Q: What is the target, and what does the binder start from?

A: The target is a nuclear transport factor 2 family protein from a Gammaproteobacteria bacterium, and the sequence shown may be one domain of it. The binder is a 65-residue minibinder.

Target sequence: MSRTSDIAEVRSIIEKYIQGSGTGDAELLRSIFHKDAVMMGAMGDDSMEGTPEPFFKMVDDAPPLLDSGADYLAEIVDIQVFGKAAIATLSEEGFFGMGFVDSFHLLNTDGEWKITSKVFNRD

Starting binder sequence: SLEALRELLKSYQERYARVLKEYEANKNSGDEDLVRSLQFQLLLSAAAIEVAKEEVKEAEEAAAQ

Q: How does the starting design sit on the target?

A: It lays two helices against the target. On the first helix, the binder's Tyr12 rests on the target's Phe96, and Arg15 lies over Met58, Asp61 and Ala62. On the second, Phe40, Gln41, Leu43, Leu44, Ala47 and Val51 cover a surface that includes Asp46, Met48, Pro54, Lys57, Gly97 and Met98. Much of that surface is nonpolar, with charged residues among it.

Q: How is binding judged here?

A: By computation alone: a model predicts the complexes and estimates how binding shifts between them, and nothing has been measured in a laboratory. Each step tries one substitution on the running best, which changes only when a variant is predicted to bind better.

Step 1: lysine at position 18

Q: Before I put lysine in place of Arg18 on the order sheet, tell me: does it hurt binding to the target?

A: Yes, binding is predicted to suffer, so Arg18 stays. This residue is on the binder's first helix, where the arginine only grazes the target's Asp61. The model does not place the lysine with confidence, so the contacts cannot explain the loss. Both side chains are positively charged, which suggests that charge alone is not enough here.

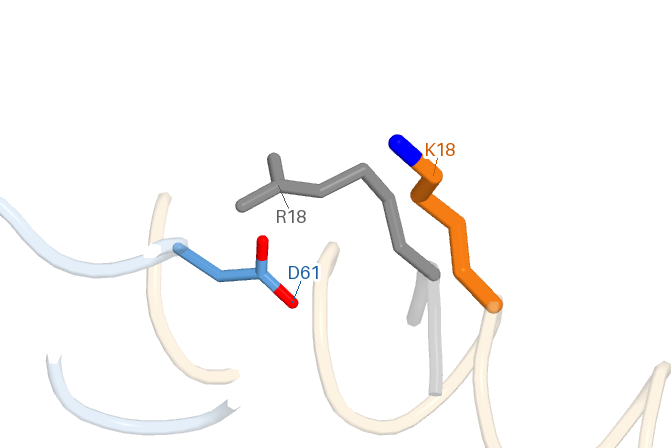
Lysine in place of the binder's Arg18, near the target's Asp61, with the old side chain in gray, the new one in orange and the target's residue in blue. Throughout, dashed lines are the polar contacts of just the one model drawn; only those that persist from model to model count as bonds in the text.

Step 2: phenylalanine at position 43

Q: Does phenylalanine in place of Leu43 give this binder better affinity for the target than the running best has?

A: No, the prediction is poorer affinity, and the leucine is kept. Leu43 is on the second helix, against the target's Asp46 and Met48. The phenylalanine has no reliable predicted position, so its contacts are unknown. One tentative inference is that the bulky ring is harder to fit here than leucine's smaller side chain.

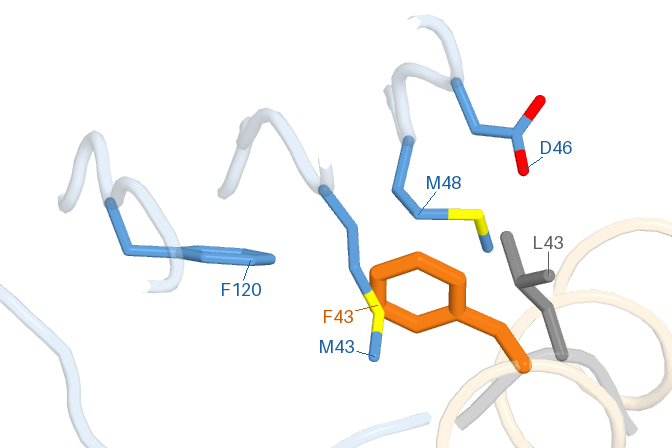
Phenylalanine in place of the binder's Leu43, with the target's Met43, Asp46, Met48 and Phe120.

Step 3: asparagine at position 37

Q: Can the variant with asparagine in place of Ser37 out-bind the running best?

A: Yes, the model expects that it can, and it becomes the running best. Residue 37 is near the start of the second helix. The serine there makes only slight contact with the target's Pro54, whereas the asparagine rests firmly against it. Asparagine is the larger of these two polar side chains, so the likely gain is simply reach.

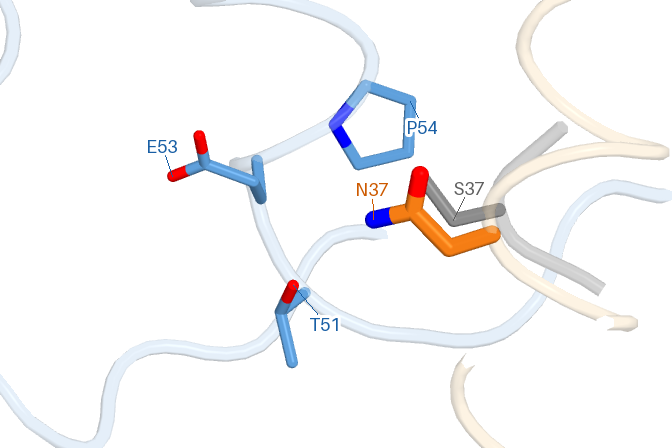
Asparagine in place of the binder's Ser37, with the target's Thr51, Glu53 and Pro54.

Step 4: isoleucine at position 15

Q: Would one anticipate the variant with isoleucine in place of Arg15 to bind the target less well than the running best?

A: No; one would anticipate better binding, and by a large margin. The isoleucine is carried forward. Arg15, on the first helix, lies against the target's Met58 and Asp61 and forms a salt bridge with Asp61. The isoleucine gives up that charge pairing and sits against Asp61 and Ala62 instead. Nearby, the binder's Leu8 gains contact with the target's Ala70, while Leu43 loses Met48 and Leu44 loses Met43. A plausible reading is that an uncharged side chain suits this partly nonpolar spot better, even at the cost of a salt bridge.

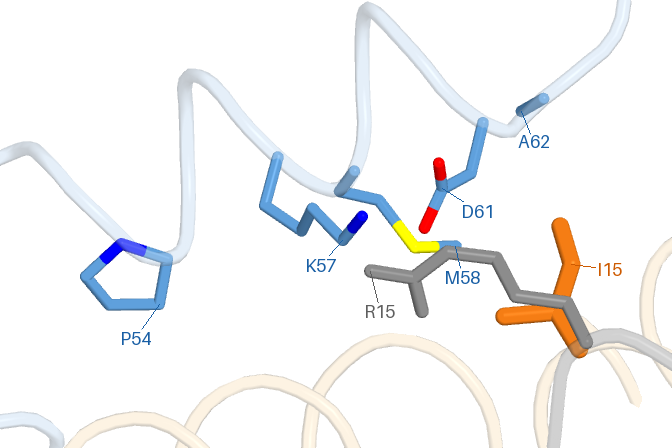
Isoleucine in place of the binder's Arg15, with the target's Pro54, Lys57, Met58, Asp61 and Ala62.

Step 5: methionine at position 43

Q: Does the variant with methionine in place of Leu43 lose affinity for the target?

A: No, affinity is predicted to be preserved. With no gain to justify a change, the running best keeps its leucine. In the current model Leu43 touches the target's Asp46, and the methionine touches the same residue. Both side chains are flexible and nonpolar, which probably explains why they are interchangeable.

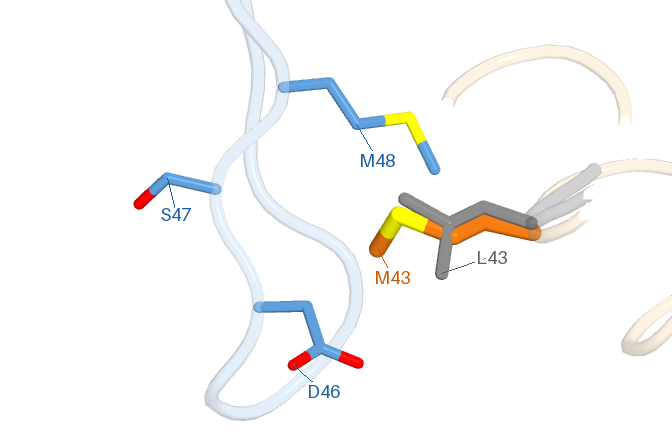
Methionine in place of the binder's Leu43, with the target's Asp46, Ser47 and Met48.

Step 6: lysine at position 15

Q: Before I put lysine in place of Ile15 on the order sheet, tell me: does it hurt binding to the target?

A: Yes, binding is predicted to suffer badly, and Ile15 remains. The lysine does form a salt bridge with the target's Asp61, but contact with Ala62 is gone. The binder's Leu8 also loses Pro63 and Ala70, although Leu44 regains Met43. As with the arginine that began here, a favorable charge pair does not appear to repay placing a charged side chain at this position.

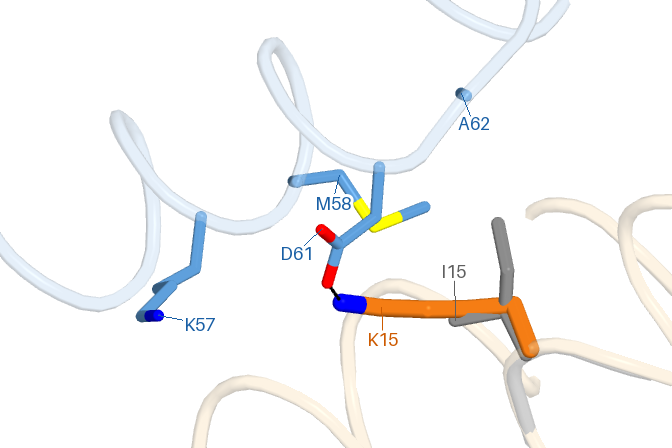
Lysine in place of the binder's Ile15, with the target's Lys57, Met58, Asp61 and Ala62.

Step 7: leucine at position 15

Q: Does leucine in place of Ile15 give this binder better affinity for the target than the running best has?

A: No, poorer affinity is predicted, so the isoleucine holds its place. The leucine rests on the target's Met58 and Ala62, where the isoleucine meets Asp61 and Ala62. Leu44 gains Met43, while Leu8 loses Ala70. The two side chains are equally nonpolar and differ only in where they branch, so shape probably matters here as well as greasiness.

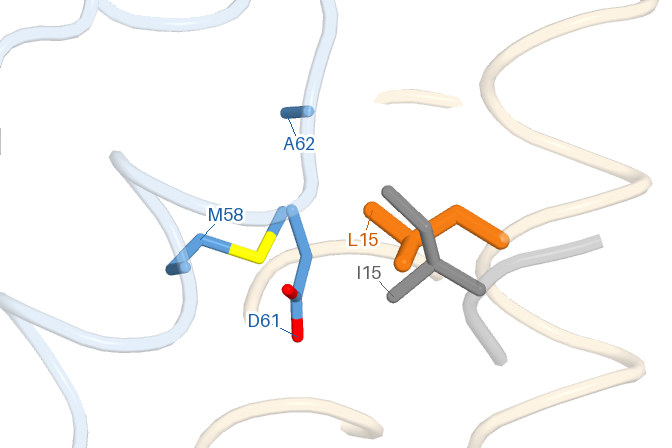
Leucine in place of the binder's Ile15, with the target's Met58, Asp61 and Ala62.

Step 8: phenylalanine at position 44

Q: Can the variant with phenylalanine in place of Leu44 out-bind the running best?

A: Yes, it is predicted to, and the phenylalanine is carried forward. Residue 44 is in the middle of the second helix. The leucine meets only the target's Met58, whereas the phenylalanine reaches Met43, Met48, Met58, Phe95, Phe96, Met98 and Phe100. The binder's Ile15 also picks up Met58. A nonpolar ring among methionines and phenylalanines is a sensible match, though leucine is nonpolar too, so this is only a likely reason.

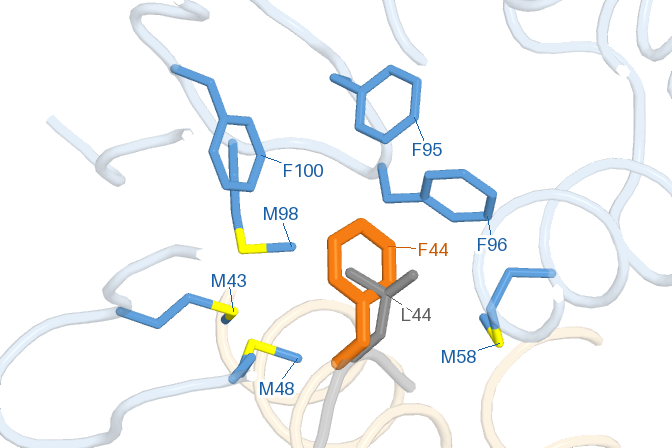
Phenylalanine in place of the binder's Leu44, with the target's Met43, Met48, Met58, Phe95, Phe96, Met98 and Phe100.

Step 9: aspartate at position 44

Q: Would one anticipate the variant with aspartate in place of Phe44 to bind the target less well than the running best?

A: Yes, much weaker binding is anticipated, and Phe44 stays. The phenylalanine is surrounded by the target's methionines and phenylalanines. The model gives no dependable position for the aspartate, so its own contacts cannot be described. Still, a negative charge is a poor companion for such nonpolar surroundings, which is the probable cause.

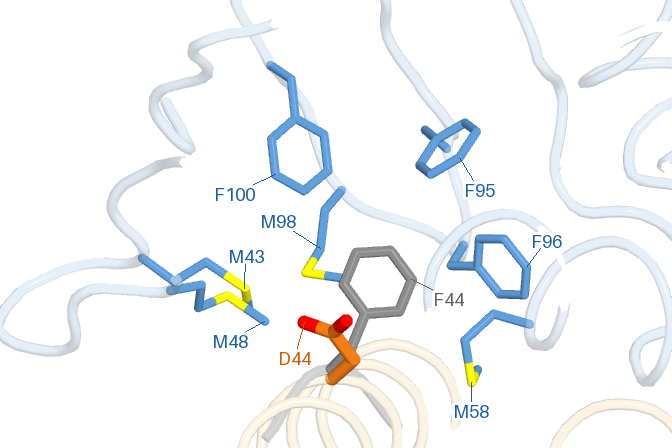
Aspartate in place of the binder's Phe44, laid onto the earlier design's pose, with the target's Met43, Met48, Met58, Phe95, Phe96, Met98 and Phe100.

Step 10: glycine at position 4

Q: Does the variant with glycine in place of Ala4 lose affinity for the target?

A: No, affinity is predicted to hold steady, and the running best is unchanged. Ala4 is near the start of the first helix, at the edge of the interface. Both the alanine and the glycine make only faint contact with the target's Ser68. With so little touching before or after, a small effect is unsurprising.

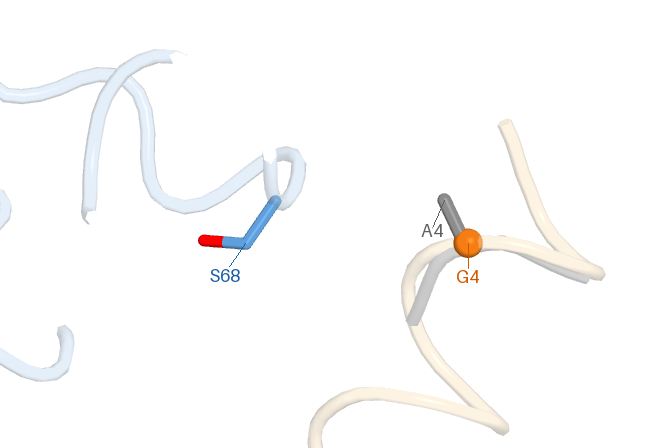
Glycine in place of the binder's Ala4, with the target's Ser68.

Step 11: tyrosine at position 36

Q: Before I put tyrosine in place of Arg36 on the order sheet, tell me: does it hurt binding to the target?

A: No, it is essentially neutral by prediction, and Arg36 is retained. The arginine, near the start of the second helix, brushes the target's Glu49 and Gly50. The tyrosine settles more fully on both and adds Pro54. Elsewhere the binder's Leu5 gains Gly69, but Gln41 loses Pro54. These gains and losses may roughly cancel, though the contacts cannot settle it.

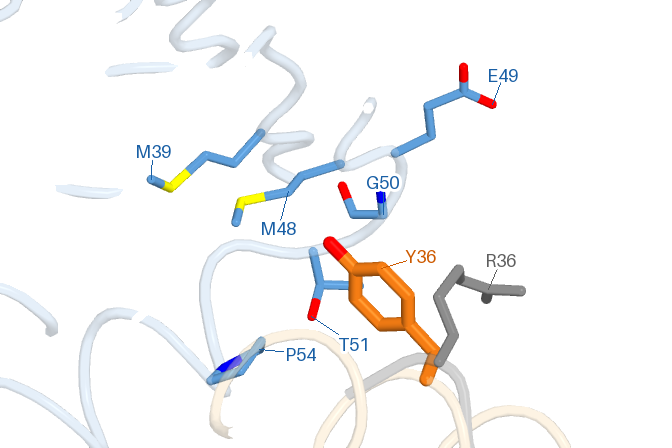
Tyrosine in place of the binder's Arg36, with the target's Met39, Met48, Glu49, Gly50, Thr51 and Pro54.

Step 12: lysine at position 36

Q: Does lysine in place of Arg36 give this binder better affinity for the target than the running best has?

A: No, about equal affinity is predicted, and the arginine stays. The lysine touches the target's Glu49 and Gly50 as lightly as the arginine does. Both carry a positive charge near the negative Glu49, so the swap probably changes little that matters.

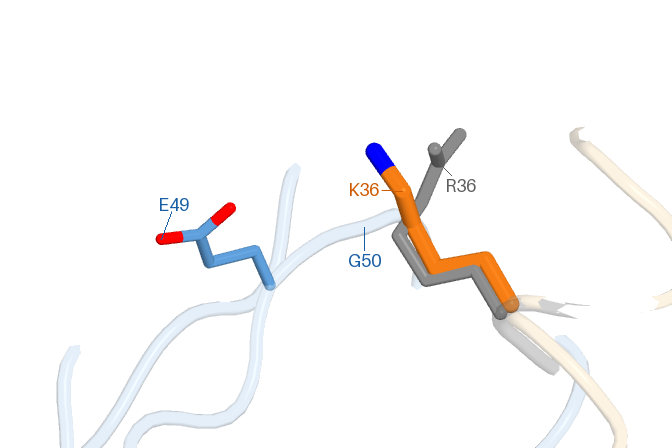
Lysine in place of the binder's Arg36, with the target's Glu49 and Gly50.

Step 13: histidine at position 44

Q: Can the variant with histidine in place of Phe44 out-bind the running best?

A: No, it is predicted to fall short, and the phenylalanine is kept. The histidine still meets the target's Met58, Phe95, Phe96 and Met98, but it loses Met43, Met48 and Phe100. Histidine is also aromatic but more polar, so the likely lesson is that a ring alone does not satisfy this nonpolar pocket.

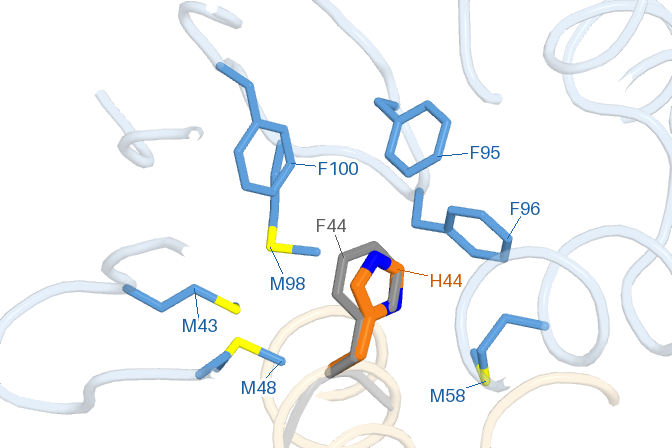
Histidine in place of the binder's Phe44, with the target's Met43, Met48, Met58, Phe95, Phe96, Met98 and Phe100.

Step 14: valine at position 43

Q: Would one anticipate the variant with valine in place of Leu43 to bind the target less well than the running best?

A: No, comparable binding is anticipated, and the leucine remains. In the running best Leu43 rests on the target's Asp46 and Met48, and the valine rests on the same pair. The valine is smaller but still nonpolar, which seems to be enough here.

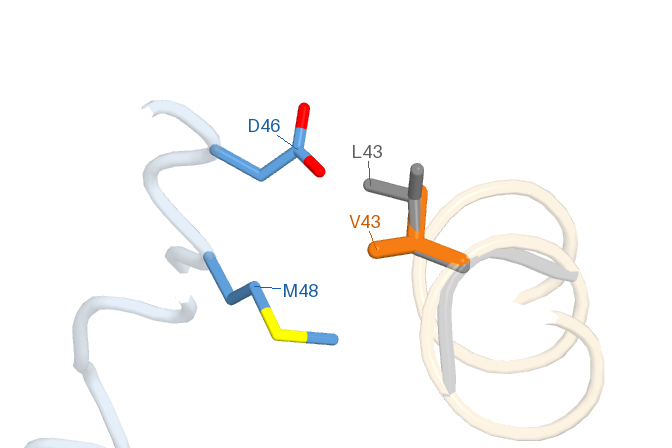
Valine in place of the binder's Leu43, with the target's Asp46 and Met48.

Step 15: valine at position 44

Q: Does the variant with valine in place of Phe44 lose affinity for the target?

A: No, affinity is predicted to be preserved, though Phe44 is the residue carried on. The valine keeps only the target's Met58 and Phe96 from the phenylalanine's wide set of neighbors. The binder's Phe40 gains Met39 and its Ala48 gains Phe96, which may compensate in part. The tie suggests that nonpolar character counts for more here than the number of neighbors touched.

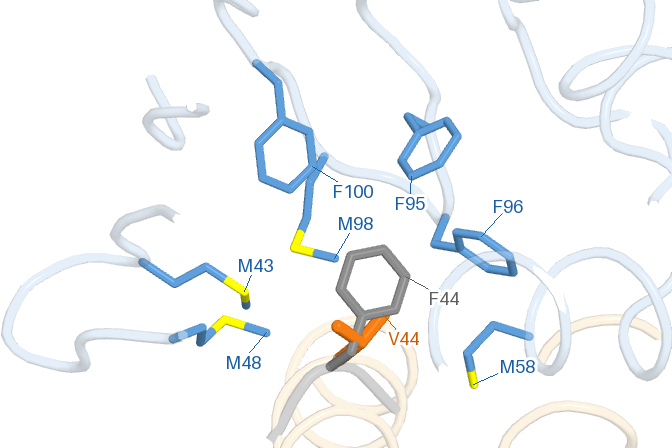
Valine in place of the binder's Phe44, with the target's Met43, Met48, Met58, Phe95, Phe96, Met98 and Phe100.

Step 16: valine at position 48

Q: Before I put valine in place of Ala48 on the order sheet, tell me: does it hurt binding to the target?

A: No, the model calls it essentially neutral, and Ala48 stays. The alanine, on the second helix, lightly touches the target's Phe96 and Met98, while the larger valine sits against Met58 and Phe96. Asn37 gains hydrogen bonds to Thr51, including its backbone, and Phe40 gains Met39. Against that, Leu8 loses Ala70, Gln41 loses Met58 and Phe44 loses Met48. The mixed changes are consistent with a tie but do not prove why.

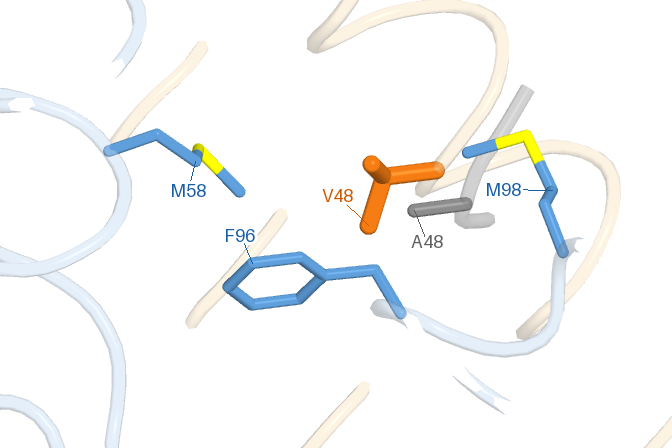
Valine in place of the binder's Ala48, with the target's Met58, Phe96 and Met98.

The overall best

Q: Which design stands at the end?

A: The one carrying asparagine in place of Ser37, isoleucine in place of Arg15 and phenylalanine in place of Leu44. It is predicted to bind far better than the starting design.

Final binder sequence: SLEALRELLKSYQEIYARVLKEYEANKNSGDEDLVRNLQFQLLFSAAAIEVAKEEVKEAEEAAAQ

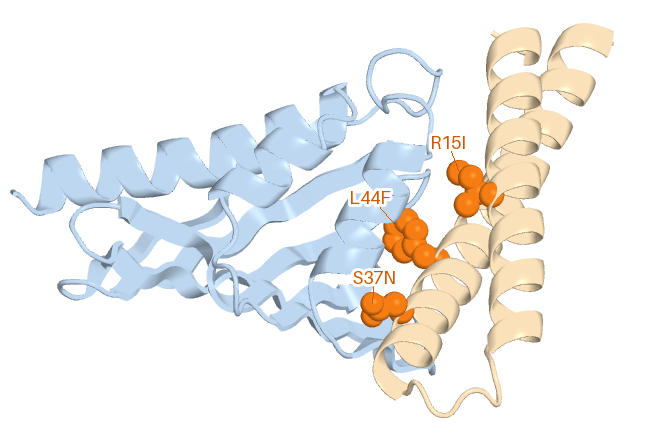
The whole final complex, with the target in pale blue, the binder in pale orange and the side chains that differ from the start shown as orange spheres.

What this target wants

Q: Which binder positions carry the interface, and what does each need?

A: The predictions favor a nonpolar side chain at position 44, facing the target's methionines and phenylalanines. Phenylalanine and valine come out level there, and phenylalanine is favored over leucine. At position 15, beside Met58, Asp61 and Ala62, isoleucine is favored over leucine, arginine and lysine. Position 43, by Asp46 and Met48, accepts leucine, methionine or valine. At position 37, asparagine is favored over serine beside Pro54. Arginine is favored over lysine at position 18, though that was tried only in the starting design.

Q: What should be avoided, and what remains open?

A: The predictions disfavor aspartate and, less severely, histidine at position 44. They also disfavor a charged side chain at position 15, even one that pairs with Asp61, and phenylalanine at position 43. The substitutions tried at positions 4, 36 and 48 make little predicted difference. Tyr12, Phe40, Gln41, Ala47 and Val51 also touch the target, but none was varied, so their importance is untested.